The binder covered a long, largely helical surface on a DUF1127 domain-containing protein from Sulfitobacter sp. SK011. One end of this surface was mostly nonpolar, while the other was lined with lysines, arginines and tyrosines. The binder, a 78-residue minibinder, met it with two helices. All structures and binding effects described here were computed, and none was measured.

Target sequence: MWSKSIPGSLQAYFADLIIAAKVAKARRARYRETYSELSALSDRDLADIGIARSYIRRLAIEESMKVTSA

Starting binder: SAEEIRQAIGQAQELRGINIEWLEGALARIKAKGERFAESPSPDLAQQIREDIDEASDAISNIKIASNPIAALRRLLQ

Predicted starting complex, target first:
Amino acid sequence: MWSKSIPGSLQAYFADLIIAAKVAKARRARYRETYSELSALSDRDLADIGIARSYIRRLAIEESMKVTSA
Amino acid sequence: SAEEIRQAIGQAQELRGINIEWLEGALARIKAKGERFAESPSPDLAQQIREDIDEASDAISNIKIASNPIAALRRLLQ
Repeated sequence: MWSKSIPGSLQAYFADLIIAAKVAKARRARYRETYSELSALSDRDLADIGIARSYIRRLAIEESMKVTSA
Repeated sequence: SAEEIRQAIGQAQELRGINIEWLEGALARIKAKGERFAESPSPDLAQQIREDIDEASDAISNIKIASNPIAALRRLLQ
């Protein structure tokens, strides 16, 4: 069992929140980038790469989850 | 210790600054997409605006978390 001083516990808490915020921001940015790129493709371009237009949002979500650090 | 308090304040300020920047970006995107929506409404654009609003809400929550303890921590240094 270990303990930290109250200011040290706040420092650790804020450090974790900083990392989480950076990752969340980066994930949302990656999502928007992927969604925009795929949505801009023509129906023919999408068919050429085997992607249904209805699947774009799911792919953008999956791509965004690859971001694990900021 | 005073050093630990100063570092906690600095980290809270960093968290606040990161999220203010995030909020500003989300608001700019909402404004631009709102102008596009007024010109050419679509359900997809409405969904994108909702997603940007969700980002803004997350940023505001973090700003509040960071802002509340700074005044109390500064009083501990006095």

Every change was made in the binder. Each round began from the best design so far and was compared with it, and changes were carried forward only if predicted binding improved.

## Round 1

With A8L+W22D, predicted binding deteriorated sharply. Binder W22 had lain against target A24, K25 and R28, whereas A8 had only grazed the nonpolar end. Neither replacement kept a steady contact, and the binder adopted a different pose. Aspartate probably could not replace a broad ring resting on the long stems of lysine and arginine, although the bulkier L8 may also have contributed.

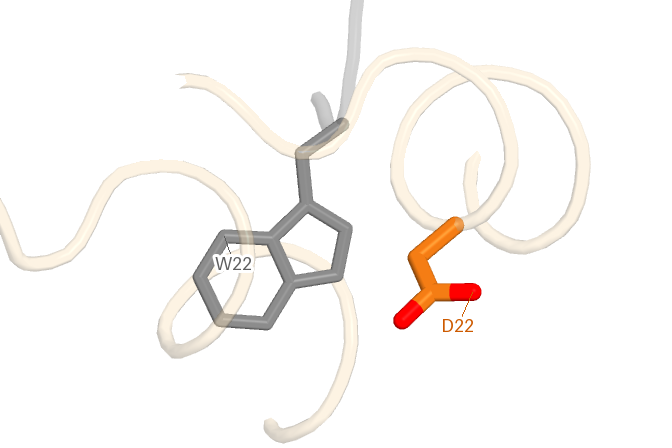
W22D, with the old binder laid onto the new pose and no target residue near enough to draw; close-ups show old side chains in gray, new ones in orange and target residues in blue. In every panel, a dashed line is a polar contact in that particular model; the text counts only contacts that most of the models share.

## Round 2

Q11L+L73Y was predicted to destabilize the complex severely. Binder Q11 had packed against target Q11 and I18, and binder L73 against target L10. The variant had no reliable placement, so its new contacts could not be read. Tyrosine may have been too bulky at 73, but the changes could not be separated.

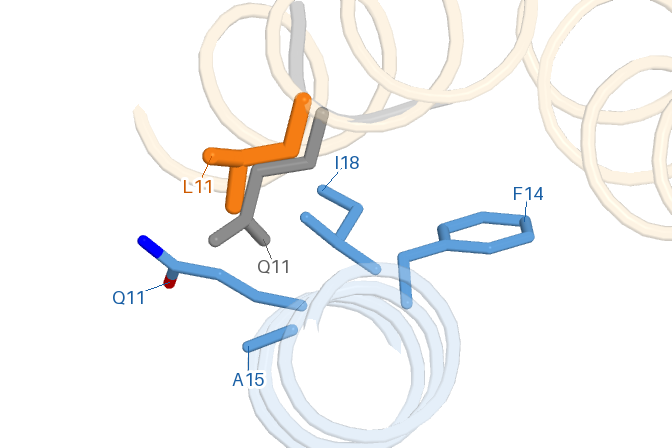
Q11L laid onto the earlier pose, beside target Q11, F14, A15 and I18.

## Round 3

For E4L+E21D, the prediction was much weaker binding. In the binder's first helix, E4 had hydrogen-bonded to target S5, and E21 had formed a salt bridge with target K25. Leucine's side chain cannot hydrogen-bond, and aspartate has less reach than glutamate. Either might have mattered, but no dependable pose emerged to show which.

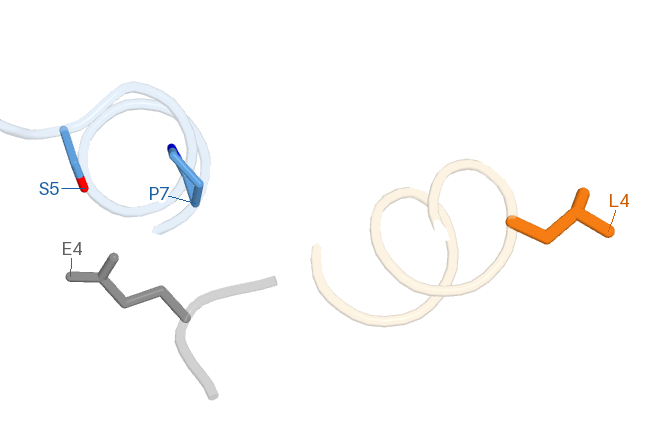
E4L laid onto the earlier pose, near target S5 and P7.

## Round 4

The R29N+E51D variant's predicted affinity sank far below that of the best design so far. Binder R29 had packed against target R32 despite their like charges, and N29 scarcely reached it. Binder D51 preserved the glutamate's hydrogen bond and packing with target Y31 and its salt bridge to R57. With binder E4 and Q47 even gaining packing, the contacts did little to explain so large a loss.

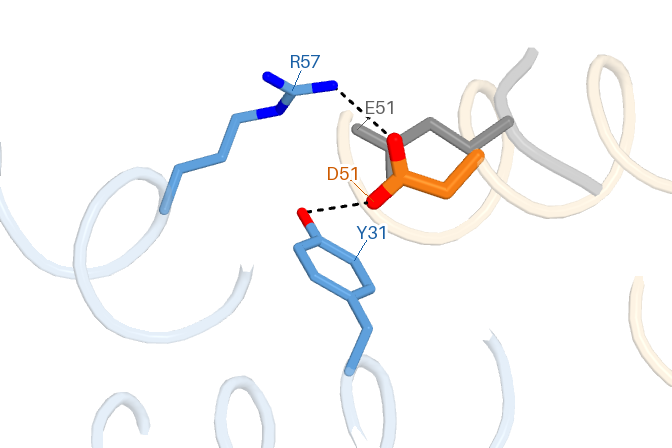
E51D with target Y31 and R57.

## Round 5

With A8D+Q11L, modelled binding deteriorated. Binder D8 packed against target L10, which alanine had only brushed, and L11 added target F14 to the glutamine's contacts with Q11 and I18. However, binder E4 lost its hydrogen bond to target S5, and I5 left target P7. Those losses, or the cost of placing a charge against leucine, may have outweighed the added packing.

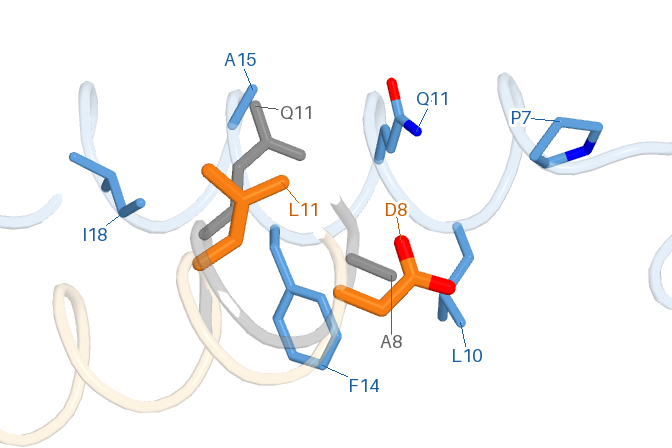
Q11L and A8D among target P7, L10, Q11, F14 and I18.

## Round 6

L15M+D44Y greatly destabilized the modelled complex. Binder M15 retained the leucine's contacts with target L17 and I18 but exchanged F14 for A21. In the second helix, Y44 packed against target Y35 and S39, without the aspartate's hydrogen bond to Y35 or salt bridge to R57. Binder E14 also lost its bridge to target K22. The new packing apparently could not make up for what was surrendered.

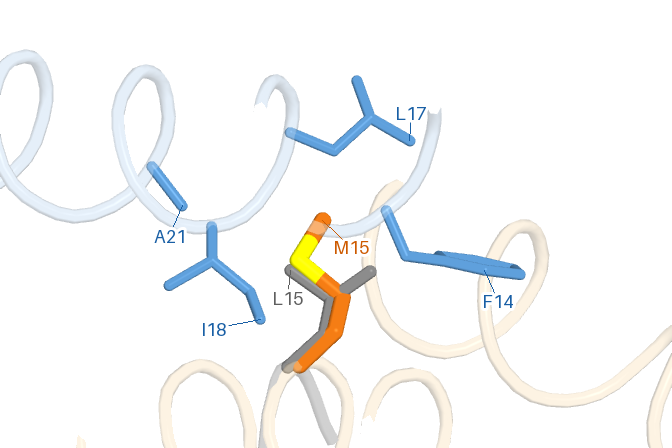
L15M with target F14, L17, I18 and A21.

## Round 7

For Q11E+I65F, predicted binding fell steeply. Binder Q11 had rested on target Q11 and I18, while I65 had sat at the fringe of target Y13, F14 and L17. The variant found no convincing pose. A charge beside the nonpolar patch or crowding by the new ring could have been responsible.

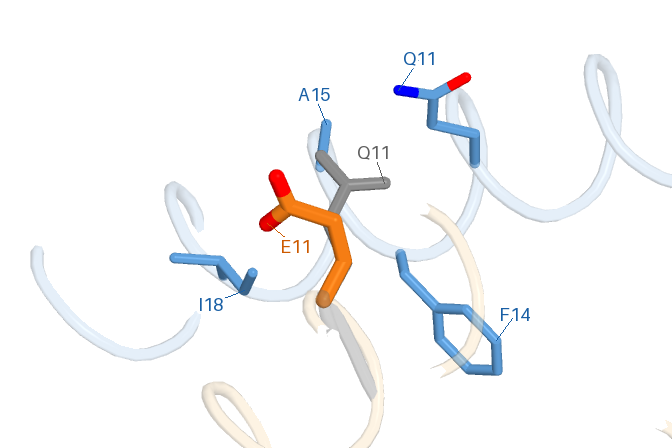
Q11E laid onto the earlier pose, beside target Q11, F14, A15 and I18.

## Round 8

The D58G+N62S variant's computed affinity dropped far below that of the best design so far. Binder D58 had formed a salt bridge with target R28, and N62 had lightly touched target A21. No trustworthy pose remained. Glycine removed the charge and tends to loosen helices, making it the likelier, though unproven, cause.

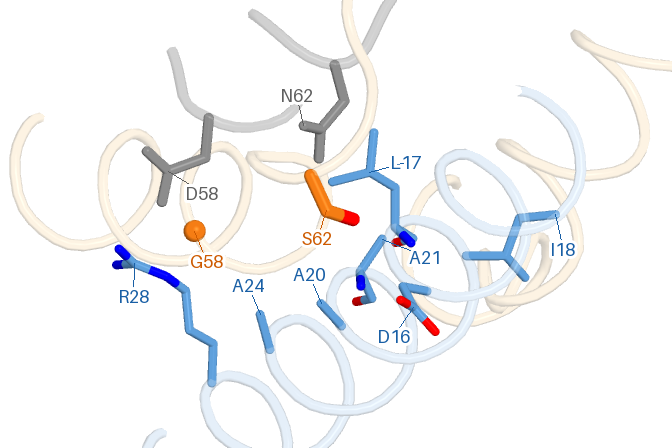
D58G and N62S laid onto the earlier pose, near target L17, A21, A24 and R28.

## Round 9

With R29E+E55A, predicted binding worsened greatly. Binder E29 turned a like-charge encounter with target R32 into a salt bridge. Yet A55 gave up the glutamate's own bridge to R32 and nearly all its packing on target R28. Binder D58 also lost its bridge to R28, and E51 its packing on target Y31, although binder Q11 gained contact with target F14. The new charge pair seemed poor compensation for a loosened second helix.

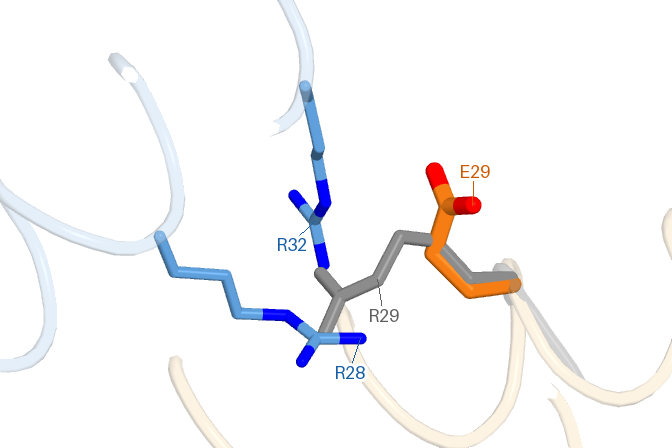
R29E with target R28 and R32, the old binder laid onto the new pose.

## Round 10

E14P+D44T was computed to leave the complex far less stable. Binder E14 had packed on target I18 and paired with K22, while D44 had engaged target Y35 and R57. The variant could not be placed with confidence. Both changes removed a negative charge facing a positive partner, and proline may also have distorted the first helix.

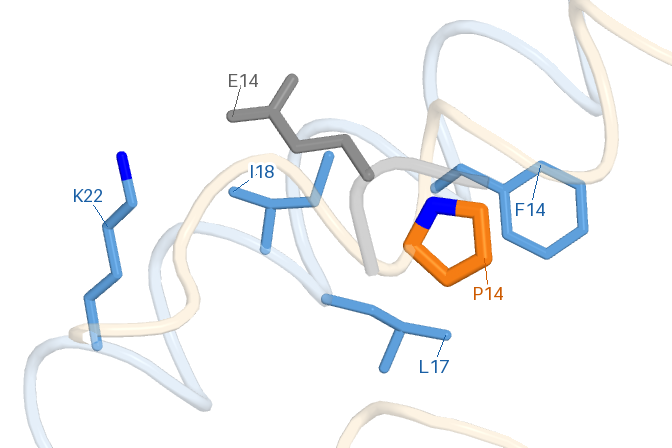
E14P laid onto the earlier pose, near target F14, L17, I18 and K22.

## Round 11

For D44E+L73V, the forecast was a large loss of binding. Both changes were conservative: glutamate lengthened the binder's acid facing target Y35 and R57, and valine shortened the side chain facing target L10. Even so, no reliable pose was found, suggesting that reach mattered at one or both positions.

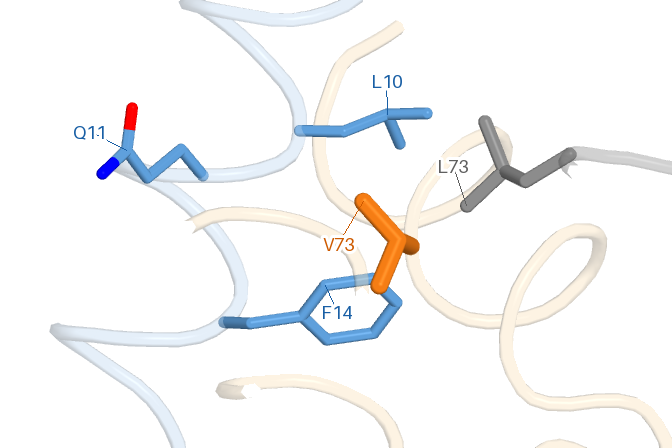
L73V laid onto the earlier pose, near target L10, Q11 and F14.

## Round 12

The D44N+E55Y variant's predicted affinity ended far beneath that of the best design so far. Binder N44 only skimmed target Y35, losing the aspartate's hydrogen bond there and its salt bridge to R57. Y55 still packed on target R28 but could not bridge to R32, and binder W22 lost its packing on target K25. Neutral side chains appeared ill suited to this arginine-rich stretch.

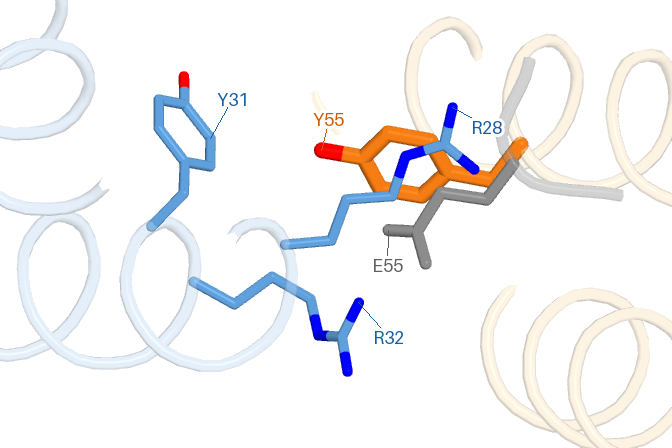
E55Y with target R28, Y31 and R32.

## Round 13

With I5L+E51R, computed binding deteriorated heavily. Binder I5 had packed on target P7, and E51 had engaged target Y31 and R57. The variant yielded no credible pose. Putting arginine where an acid had paired with R57 plausibly introduced repulsion, although the effect of I5L was not isolated.

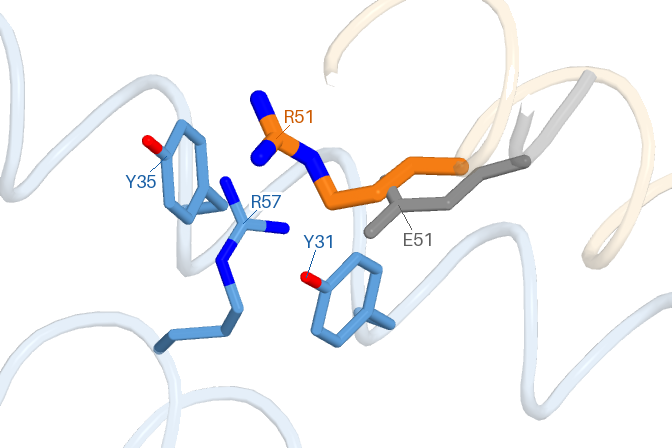
E51R laid onto the earlier pose, near target Y31, Y35 and R57.

## Round 14

N19Y+P69N was predicted to stabilize the complex. Binder Y19 packed on target A21, which asparagine had hardly reached, and N69 kept the proline's contact with target F14. Binder A8 settled against target L10 and F14, and binder Q11 hydrogen-bonded to the backbone of target Q11. Meanwhile, the binder lost its E4 hydrogen bond to target S5, its I5 packing on target P7 and its E14 bridge to target K22.

A closer fit on the nonpolar patch may have explained the gain, though neither change could be credited alone. Both were carried forward.

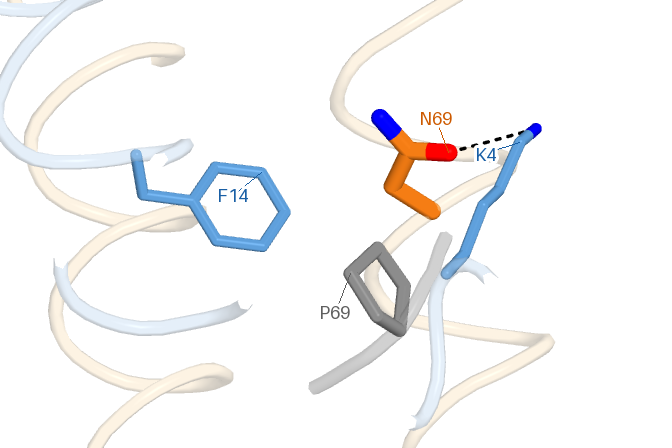
P69N with target K4 and F14.

## Round 15

For E4Q+I18H, predicted binding declined relative to the new best design. Binder Q4 packed on target P7, as E4 now did, and binder H18 packed on target K22, as isoleucine had. The unchanged partners left the decline unexplained, although polar histidine may have suited the lysine's hydrocarbon stem less well.

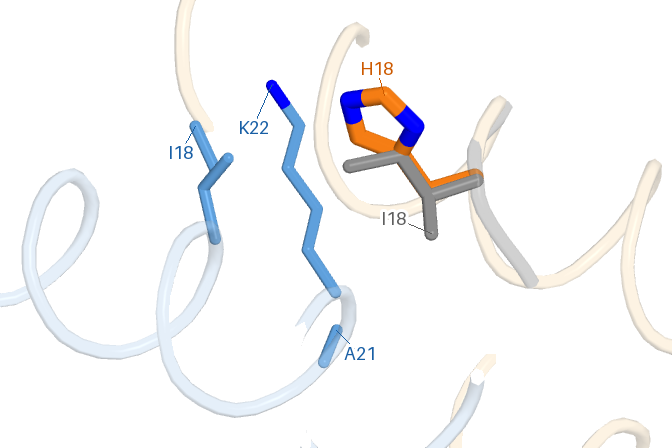
I18H with target I18, A21 and K22.

## Round 16

The E14Q+Y19L variant's predicted affinity stayed about level with that of the best design so far. Binder Q14 packed on target I18 like the glutamate, which had already lost its salt bridge. L19 made no steady contact in place of the tyrosine's packing on target A21. That packing thus seemed dispensable, unless E14Q offset its loss. Neither change was kept.

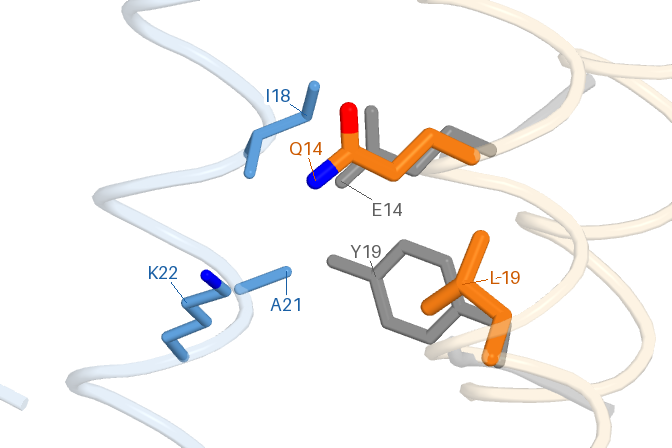
E14Q and Y19L with target I18, A21 and K22.

## Round 17

With Q7K+G25E, predicted binding improved. Binder K7 packed on target Q11, as glutamine had. Binder G25 had made no steady contact, whereas E25 formed a salt bridge with target K25. Binder Q11 also regained packing on target I18, and E14 its bridge to target K22. The added acid, which also favors a helix more than glycine does, offered a plausible explanation, but it was never tested alone. Both changes were carried forward.

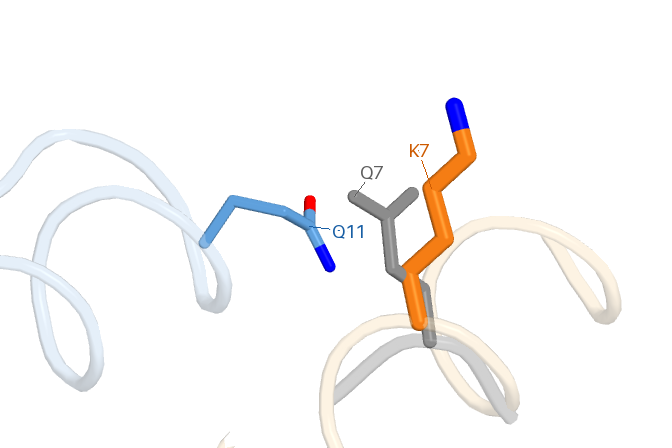
Q7K with target Q11.

## Round 18

I5V+L73N destabilized the modelled complex. Binder position 5 made no steady contact before or after. L73, by now packed on target F14, became an asparagine that only grazed L10 and F14. Far along the interface, binder D44 lost its hydrogen bond and packing with target Y35. Reduced nonpolar cover at 73 was the more evident local explanation.

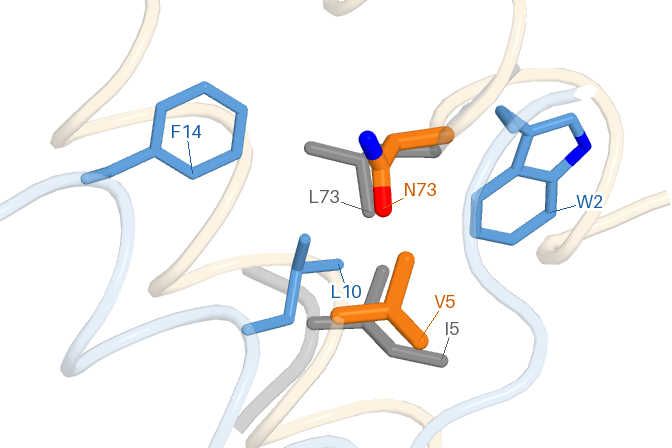
L73N and I5V with target W2, L10 and F14.

## Round 19

For R29T+L73D, the prediction was far weaker binding. Binder T29 still packed on target R32 without the arginine's like charge, but binder K33 now approached R32 instead. D73 lost the leucine's contact with target F14, binder N69 also left that ring, and E21 lost its bridge to target K25. Extra packing by binder I18 on target I18 and A21 apparently could not offset this retreat from F14.

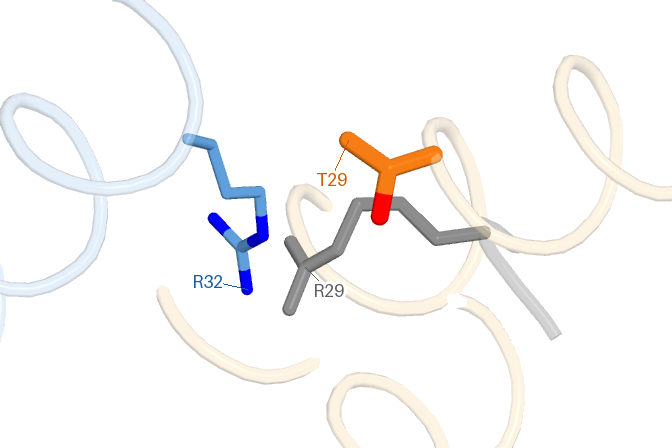
R29T with target R32.

## The final design

The best design overall came from round 17 and carried Q7K+N19Y+G25E+P69N. Its predicted binding was far better than that of the starting binder, and its interface was modelled with confidence.

Final binder: SAEEIRKAIGQAQELRGIYIEWLEEALARIKAKGERFAESPSPDLAQQIREDIDEASDAISNIKIASNNIAALRRLLQ

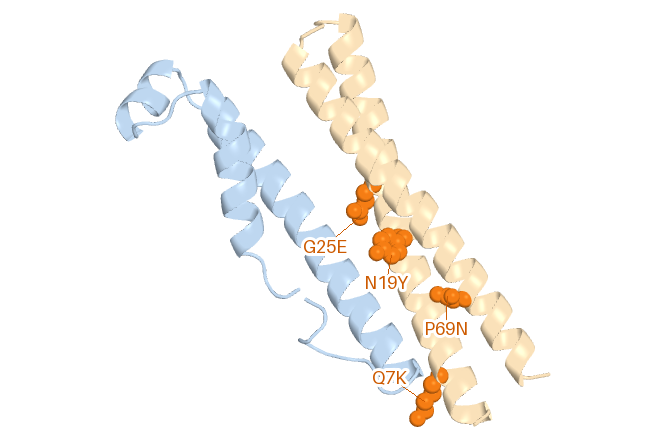
The whole final complex, with the target in pale blue, the binder in pale orange and side chains that differ from the start as orange spheres.

## What the target wanted

At the nonpolar end, the predictions favored close cover of target L10, F14, L17 and I18, supplied by small alanines at binder positions 8 and 12, leucines at 15 and 73, and the packing of binder Q11 and N69. In the middle, they favored binder I18 and the broad W22 ring against the stems of target K22, K25 and R28, with binder E14, E21 and E25 pairing with the lysines. At the far end, they favored acids of suitable reach: binder D44 at target Y35, E51 at Y31 and R57, and E55 at R28 and R32.

Because changes always came in pairs, the cautions were inferences. The predictions argued against neutralizing, reversing or resizing the acids of the second helix, replacing W22 or L73 with small or polar residues, and introducing proline or glycine within the helices. Even removing the like charge at binder R29 brought no predicted gain in the pairs tried. The favored designs added contacts while preserving both the nonpolar cover at one end and the charge pairing at the other.